# Designing an antibody Fv against an HRDC domain

The starting design is an antibody Fv set against helices of an HRDC domain-containing protein from Paenibacillus. All structures and all shifts in binding are predictions, not measurements.

Target: TGGSSGRRDRSRVRDLSPSAVNETVFEQLRLIRRELAGREHVPSYIIFNDATLREMSVVCPQTEAEMLRVKGVGEVKYRKYGKPFLEFFQNEM

Starting design: VH: EVKLVESGGGLVKPGGSLKLSCAASGFIFAVADMSWVRQTADKRLEWVASILFVGKTDYSGSVKGRFTISRDIARNILYLQMSSLRSEDTAMYYCARIALGYNYLEYWGQGTLVTVSA VL: DVVVTQTPLSLPVSLGDQASISCRSSQSLLDSYGDNLLEWYLQKPGQSPKLLIYKASNRFSGVPDRFSGSGSGTDFTLKISRVEAEDLGVYYCFQSLHLPLTFGGGTKLEIK

Modelled complex:
């Protein structure tokens, strides 16, 4: 049984790169943003811009305090829009 | 335009089962929080169950263990699987969309009638 | 469970009258963000319920400004400044803070 090198490739398969994980999270955050923007009848950047969502995807905030430390997430915007994003992180661990 | 259409109601005997469906359109279902609410003949309203877009579910005590809320995201359908039905489950069942980040109901469907009778 | 109690159960009015409906909760509905999570729904004859007021005082999209909600904590009021025929039906309050979510028993607004 050749120790098929396929499972050093397994290391790659089992260990998703941080970049790949961040892109998956980022795309989910963009979907949440799109729905909120539709409900609020505003352009998506009014909710949160892409830079803010990318920082969320890196930080992966688990609490309100952590979310408020994300650049572009202030108290006013968090109160208006932030809860669905925090719920995503709290439940998609 | 938000549209919610319930189906699957009917007459069923006590102890029986029934699966309700709710076809949803006009919003991104994959990131929607959804609920079932029922109305009995005396016009009282009762929250039944909710499913959040992240998959978390909550049930009223009166249905917990007997009903299962679920969804098919690809087909935009919300379900309520009802088992061990009792006469007190007789009601008009409404599907509703929940406000994101909250628990209140924004839009309701037209309802589907479930009658549990010997 | 949080009990929400509506008064009156029936409210006969003449068209053009002001109407006032009370809802009292057995527990505070004020959340940690300062929002009062109490809603008002109207069910017109033959229709499903529709959202009128959310978070105690905010009119939902398309709701006329003759409807206003007020109150905080445990005591809430819905007012209709001048009742129109389209306003007739059953009004429900709903507390959306505590699980299980609970409705009031309803107030029937009808022509005397």
């Amino acid at each position: 049984t050749g120790g098929s090198s396929g499972r050093r490739d397994r290391s790659r398969v089992r260990d998703l790169s941080p970049s790949a994980v961040n892109e998956t999270v980022f795309e989910q955050l963009r979907l949440i943003r799109r729905e909120l923007a539709g409900r609020e009848h505003v352009p998506s950047y009014i909710i949160f811009n892409d830079a803010t969502l990318r920082e969320m995807s890196v930080v992966c905030p688990q609490t309100e305090a952590e979310m408020l430390r994300v650049k572009g997430v202030g108290e006013v915007k968090y109160r208006k829009y932030g809860k669905p994003f925090l719920e995503f992180f709290q439940n998609e661990m | 335009e938000v549209k919610l259409v319930e189906s699957g109601g009917g007459l069923v005997k006590p102890g029986g089962s029934l699966k309700l469906s709710c076809a949803a359109s006009g919003f991104i279902f994959a990131v929607a929080d959804m609920s079932w609410v029922r109305q009995t003949a005396d016009k009282r309203l009762e929250w039944v169950a909710s499913i959040l877009f992240v998959g978390k579910t909550d049930y009223s005590g009166s249905v917990k263990g007997r009903f299962t809320i679920s969804r098919d995201i690809a087909r935009n359908i919300l379900y309520l699987q009802m088992s061990s039905l009792r006469s007190e489950d007789t009601a008009m069942y409404y599907c509703a969309r929940i406000a994101l980040g909250y628990n209140y109901l924004e839009y309701w469907g037209q309802g589907t009638l479930v009658t549990v009778s010997a | 469970d949080v009990v929400v109690t509506q008064t009156p159960l029936s409210l006969p009015v003449s068209l053009g009258d002001q109407a006032s409906i009370s809802c009292r909760s057995s527990q505070s509905l004020l959340d940690s963000y300062g929002d009062n999570l109490l809603e008002w729904y109207l069910q017109k004859p033959g229709q499903s319920p529709k959202l009128l007021i959310y978070k105690a005082s905010n009119r939902f999209s398309g709701v006329p400004d003759r409807f206003s909600g007020s109150g905080s904590g445990t005591d809430f009021t819905l007012k209709i400044s001048r009742v129109e025929a389209e306003d007739l039906g059953v009004y429900y309050c709903f507390q959306s803070l505590h699980l299980p979510l609970t409705f009031g028993g309803g107030t029937k607004l009808e022509i005397k």

Numbering runs sequentially along each chain. Binder residues are marked heavy or light; all others are the target's.

Heavy I28 and V31 lie against L31 and E35, while heavy F53 rests on I32, P84 and F88. Heavy R97 and E106 form salt bridges with E35 and R39, respectively, and light Y33 hydrogen-bonds to E64 and Y78. Each step alters the reference, the best design so far.

## Step 1

Problem: What follows from heavy L to R at position 52 and light Y to F at position 33?

Solution: Predicted binding is improved, and this becomes the reference. In CDR-H2, heavy R52 brushes E87, where leucine had no steady contact. In CDR-L1, light F33 gives up the hydroxyl's hydrogen bonds but keeps the ring's packing, adding contact and a backbone hydrogen bond with R79. Either change may be responsible.

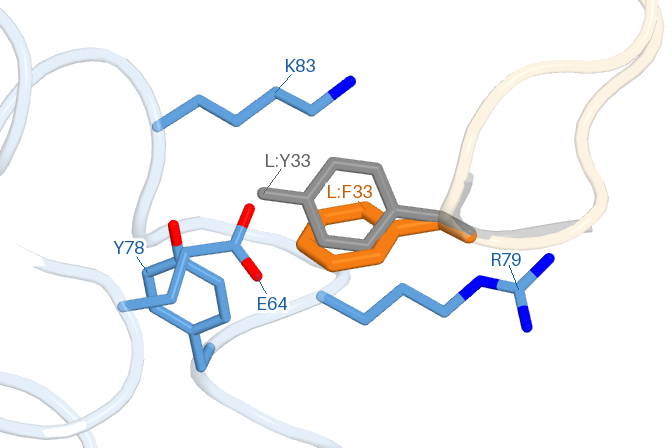
Light Y to F at position 33 near E64, Y78, R79 and K83, with old side chains gray, new ones orange and target residues blue. These views use one predicted model apiece and draw its polar contacts as dashes; the description keeps to bonds found in a majority of the models.

## Step 2

Problem: How do heavy I to L at position 98 and N to Y at position 103 fare?

Solution: The pair ranks higher and is carried forward. Heavy L98 keeps the backbone hydrogen bond to R39, and heavy position 103 still has no steady contact. Any benefit from these CDR-H3 changes may be indirect, since heavy R52 now forms a salt bridge with E87.

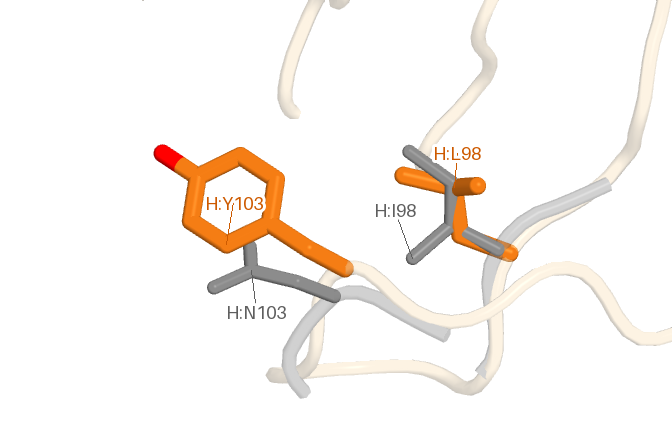
Heavy I to L at position 98 and N to Y at position 103, with no target residue near enough to draw.

## Step 3

Problem: What about heavy L to Y at position 98 and G to S at position 101?

Solution: The variant ranks far lower. Heavy Y98 retains the backbone bond to R39. Heavy S101 presses against K83 and P84 and hydrogen-bonds to E87, all of which glycine only grazed. These added contacts do not explain the drop.

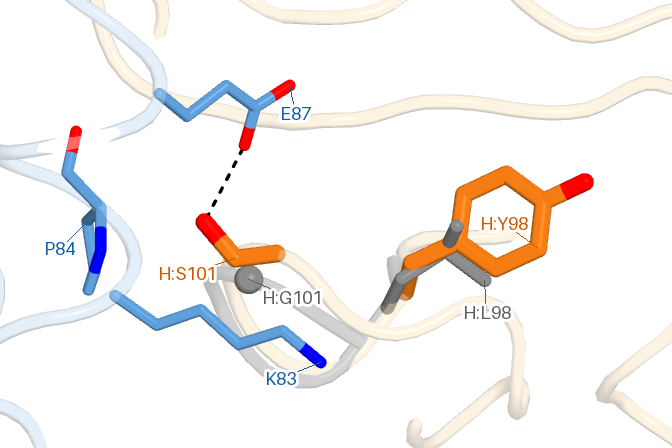
Heavy G to S at position 101 and L to Y at position 98, with K83, P84 and E87.

## Step 4

Problem: What comes of heavy A to S at position 30 and L to D at position 100?

Solution: They are predicted to destabilize the complex greatly, and no reliable pose emerges. Heavy A30 only skimmed L31, but heavy L100 sat against L36 and P84, a nonpolar patch probably ill suited to a carboxylate.

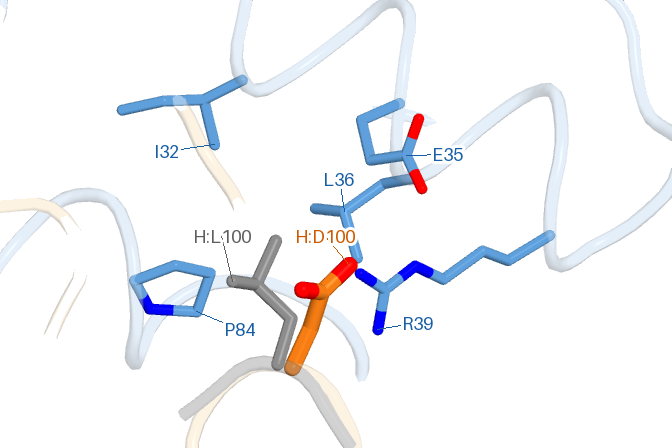
Heavy L to D at position 100, overlaid on the reference pose near I32, E35, L36, R39 and P84.

## Step 5

Problem: How do heavy I to N at position 28 and L to V at position 98 compare?

Solution: They underperform badly in silico. Both backbone hydrogen bonds survive, but heavy N28, in CDR-H1, loses isoleucine's packing against L31, R34 and E35. Heavy R97 also loses its salt bridge. A small polar side chain may cover this helix poorly.

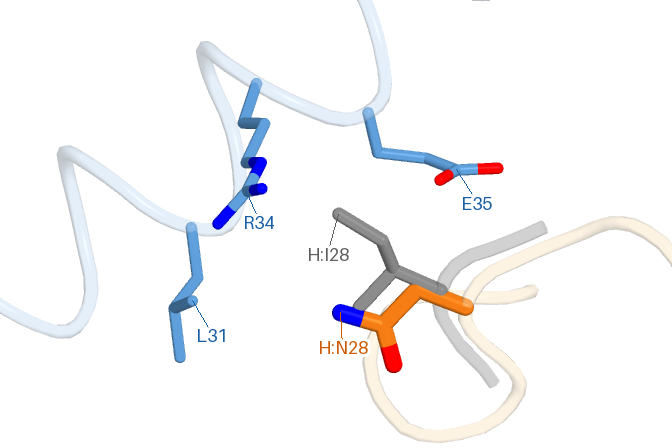
Heavy I to N at position 28 beside L31, R34 and E35.

## Step 6

Problem: What happens with heavy F to R at position 27 and F to S at position 53?

Solution: Predicted binding is sharply reduced, and the pose is uncertain. Heavy F27 had little contact with E35, whereas heavy F53 covered I32, P84 and F88. Serine is probably too small and polar to replace that ring.

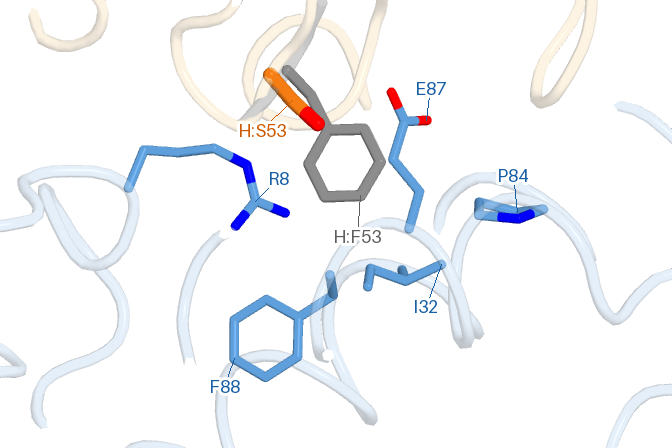
Heavy F to S at position 53, overlaid on the reference pose near R8, I32, P84, E87 and F88.

## Step 7

Problem: How does the complex respond to heavy L to Y at position 100 and E to K at position 106?

Solution: The pair is computed to be highly unfavorable, with no dependable pose. Tyrosine may crowd leucine's place by L36 and P84, while lysine replaces the salt-bridge partner of R39 with a like charge.

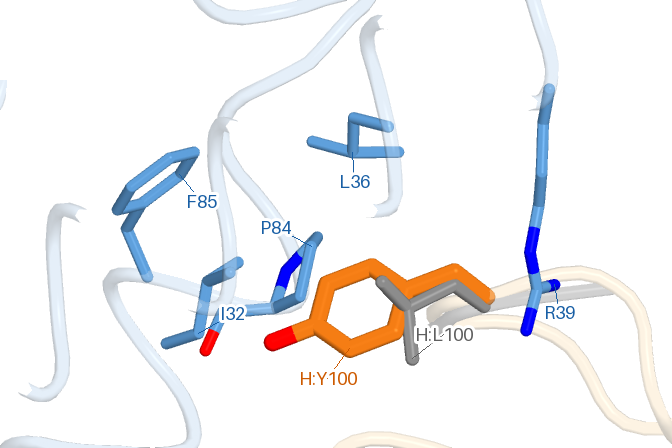
Heavy L to Y at position 100, overlaid on the reference pose near I32, L36, R39, P84 and F85.

## Step 8

Problem: Where do heavy F to V at position 27 and E to I at position 106 rank?

Solution: They rank far lower. Neither new residue holds a steady contact, so the salt bridge to R39 disappears. Heavy I28 also loses its hold on L31 and E35, perhaps because the neighboring phenylalanine supported its loop.

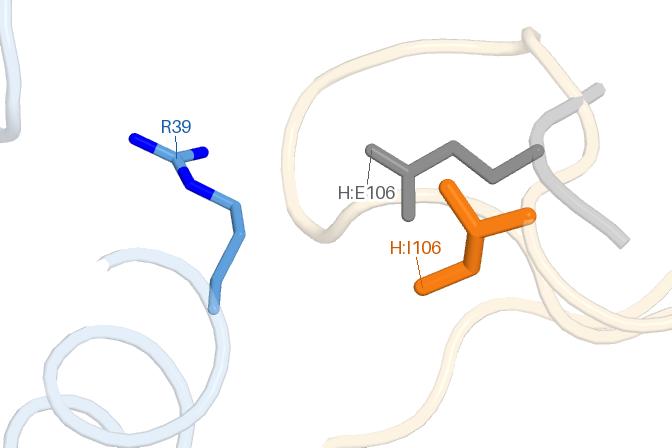
Heavy E to I at position 106 beside R39.

## Step 9

Problem: What results from heavy D to S at position 58 and Y to D at position 102?

Solution: The variant outperforms the reference in silico and replaces it. Heavy position 58 has no steady contact either way. Heavy D102 turns tyrosine's packing against K83 into a salt bridge, a plausible source of the gain, although light K55 now sits near the like-charged K83.

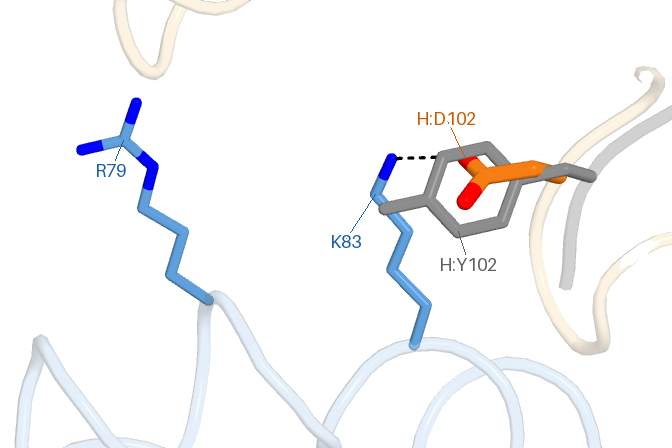
Heavy Y to D at position 102 beside R79 and K83.

## Step 10

Problem: What about heavy D to Y at position 102 and light F to P at position 33?

Solution: Predicted binding is essentially unchanged, and the reference stays. The K83 salt bridge reverts to packing, and light P33 touches Y78 and R79 but not E64. New hydrogen bonds, from light S32 to E64 and the light G34 backbone to R79, may compensate.

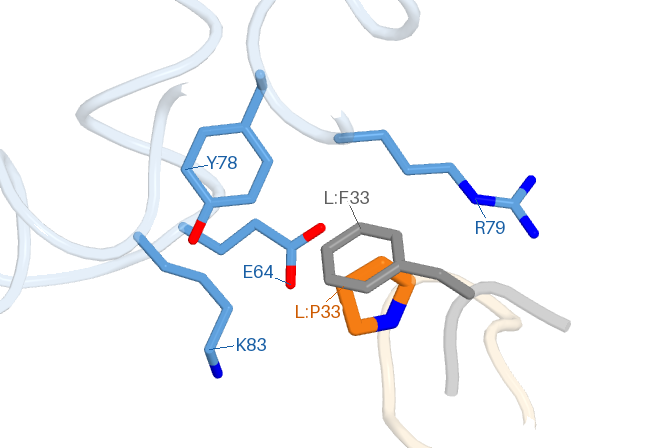
Light F to P at position 33 beside E64, Y78, R79 and K83.

## Step 11

Problem: How do heavy V to E at position 54 and G to D at position 101 fare?

Solution: They are predicted to destabilize the complex severely, leaving no trustworthy pose. Heavy V54 lay against E87 and N91, and heavy G101 also bordered E87, so both new carboxylates could be repelled.

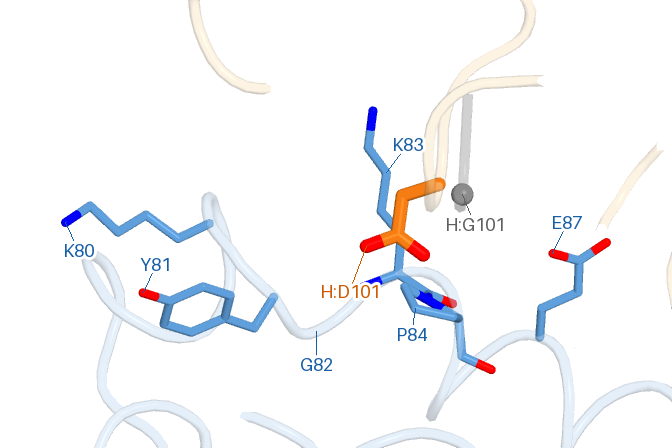
Heavy G to D at position 101, overlaid on the reference pose near K80, Y81, G82, K83, P84 and E87.

## Step 12

Problem: What follows from heavy I to P at position 28 and G to A at position 101?

Solution: Predicted binding is greatly reduced, with no clear pose. Proline lacks the backbone NH that may bond to E35, and even alanine's methyl group could crowd K83 and P84.

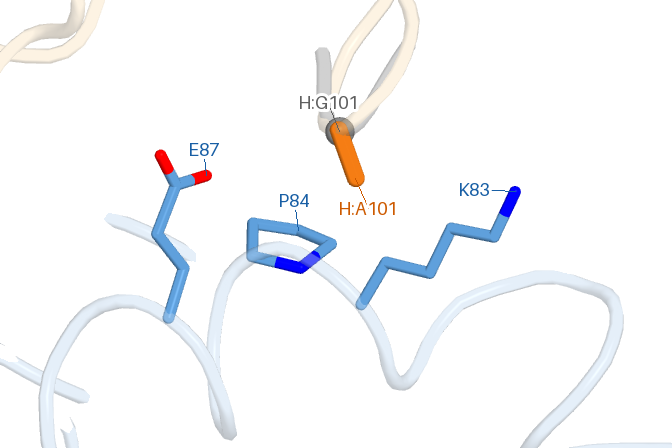
Heavy G to A at position 101, overlaid on the reference pose near K83, P84 and E87.

## Step 13

Problem: What if heavy I to P at position 28 accompanies light F to Y at position 33?

Solution: This is computed to be strongly unfavorable. Heavy P28 touches only E35, without the backbone bond, and heavy R97 loses its salt bridge. Light Y33 regains a hydrogen bond to Y78 but trades packing on R79 for K83. Proline seems the likelier cause, though it is not isolated.

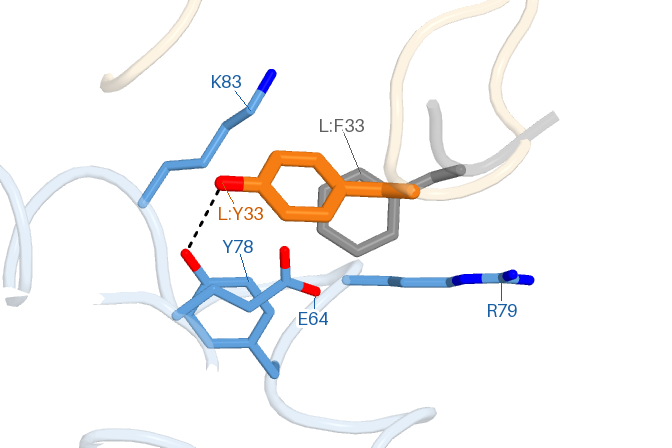
Light F to Y at position 33 beside E64, Y78, R79 and K83.

## Step 14

Problem: How do heavy I to H at position 28 and R to Y at position 97 compare?

Solution: The design ranks much lower. Heavy H28 keeps the backbone bond but packs only against R34. Heavy Y97 hydrogen-bonds to E35 and R39, removing a like-charge pairing but also the E35 salt bridge, apparently a poor exchange.

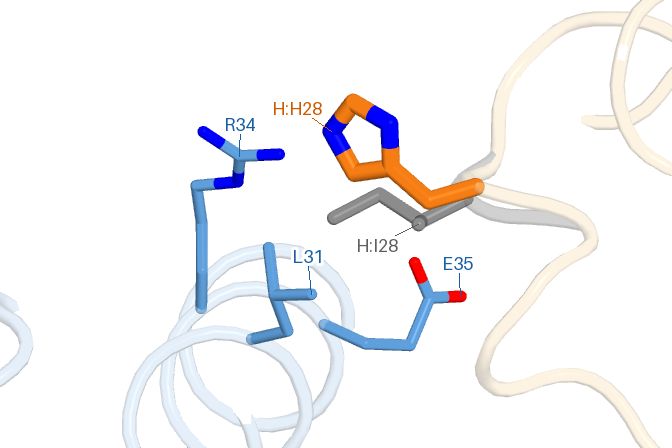
Heavy I to H at position 28 beside L31, R34 and E35.

## Step 15

Problem: What comes of heavy G to K at position 101 and light G to F at position 34?

Solution: The pair underperforms by a wide margin in silico and yields no reliable pose. The glycines lay lightly against K83 and R79, respectively, where long or bulky side chains may not fit.

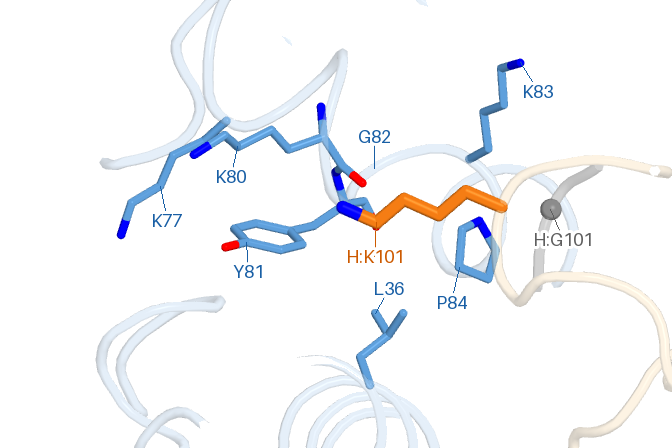
Heavy G to K at position 101, overlaid on the reference pose near L36, K77, K80, Y81, G82, K83 and P84.

## Step 16

Problem: What happens with heavy V to Y at position 31 and A to Y at position 32?

Solution: Predicted binding is steeply reduced, and the pose is unresolved. Heavy V31 nestled against L31, I32 and E35, and heavy A32 just reached R39. Two aromatic rings probably overfill this space.

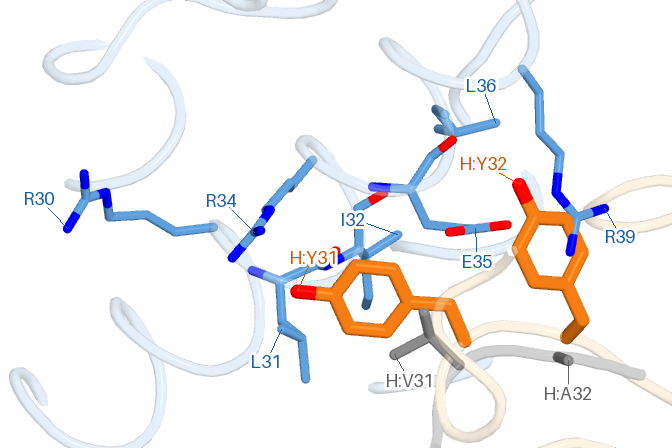
Heavy V to Y at position 31 and A to Y at position 32, overlaid on the reference pose near R30, L31, I32, R34, E35, L36 and R39.

## The final design

The best design comes from step 9 and carries heavy R52, S58, L98, D102 and Y103, plus light F33. It ranks far higher than the start, with a confidently predicted interface.

Final design: VH: EVKLVESGGGLVKPGGSLKLSCAASGFIFAVADMSWVRQTADKRLEWVASIRFVGKTSYSGSVKGRFTISRDIARNILYLQMSSLRSEDTAMYYCARLALGDYYLEYWGQGTLVTVSA VL: DVVVTQTPLSLPVSLGDQASISCRSSQSLLDSFGDNLLEWYLQKPGQSPKLLIYKASNRFSGVPDRFSGSGSGTDFTLKISRVEAEDLGVYYCFQSLHLPLTFGGGTKLEIK

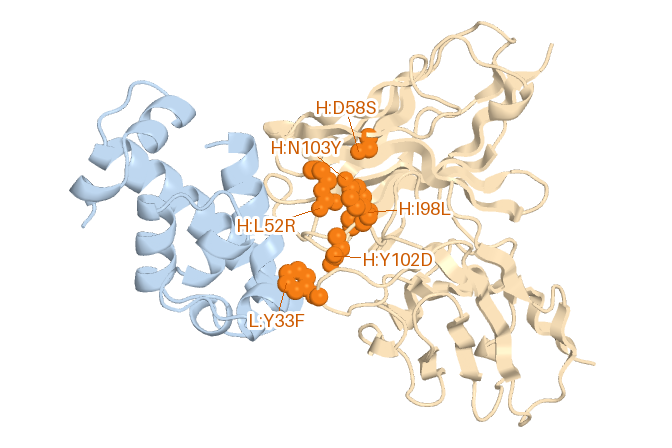
The final complex, with the target pale blue, the binder pale orange and side chains that differ from the start as orange spheres.

## What this target wants

Because changes came in pairs, individual preferences are inferences. The predictions favor a nonpolar core: heavy I28 and V31 against L31, aromatic heavy F53 over I32, P84 and F88, and heavy L100 against L36 and P84.

Around it, they favor complementary charges: heavy R52 with E87, heavy R97 with E35, heavy E106 with R39 and, less decisively, heavy D102 with K83. Light position 33 suits phenylalanine against Y78 and R79, though proline appears tolerable.

The predictions argue against polar replacements in the core, added bulk at heavy positions 31 and 32, and new acids near E87. Every variant that replaces heavy I28, E106 or G101 ranks far lower, so these are best retained.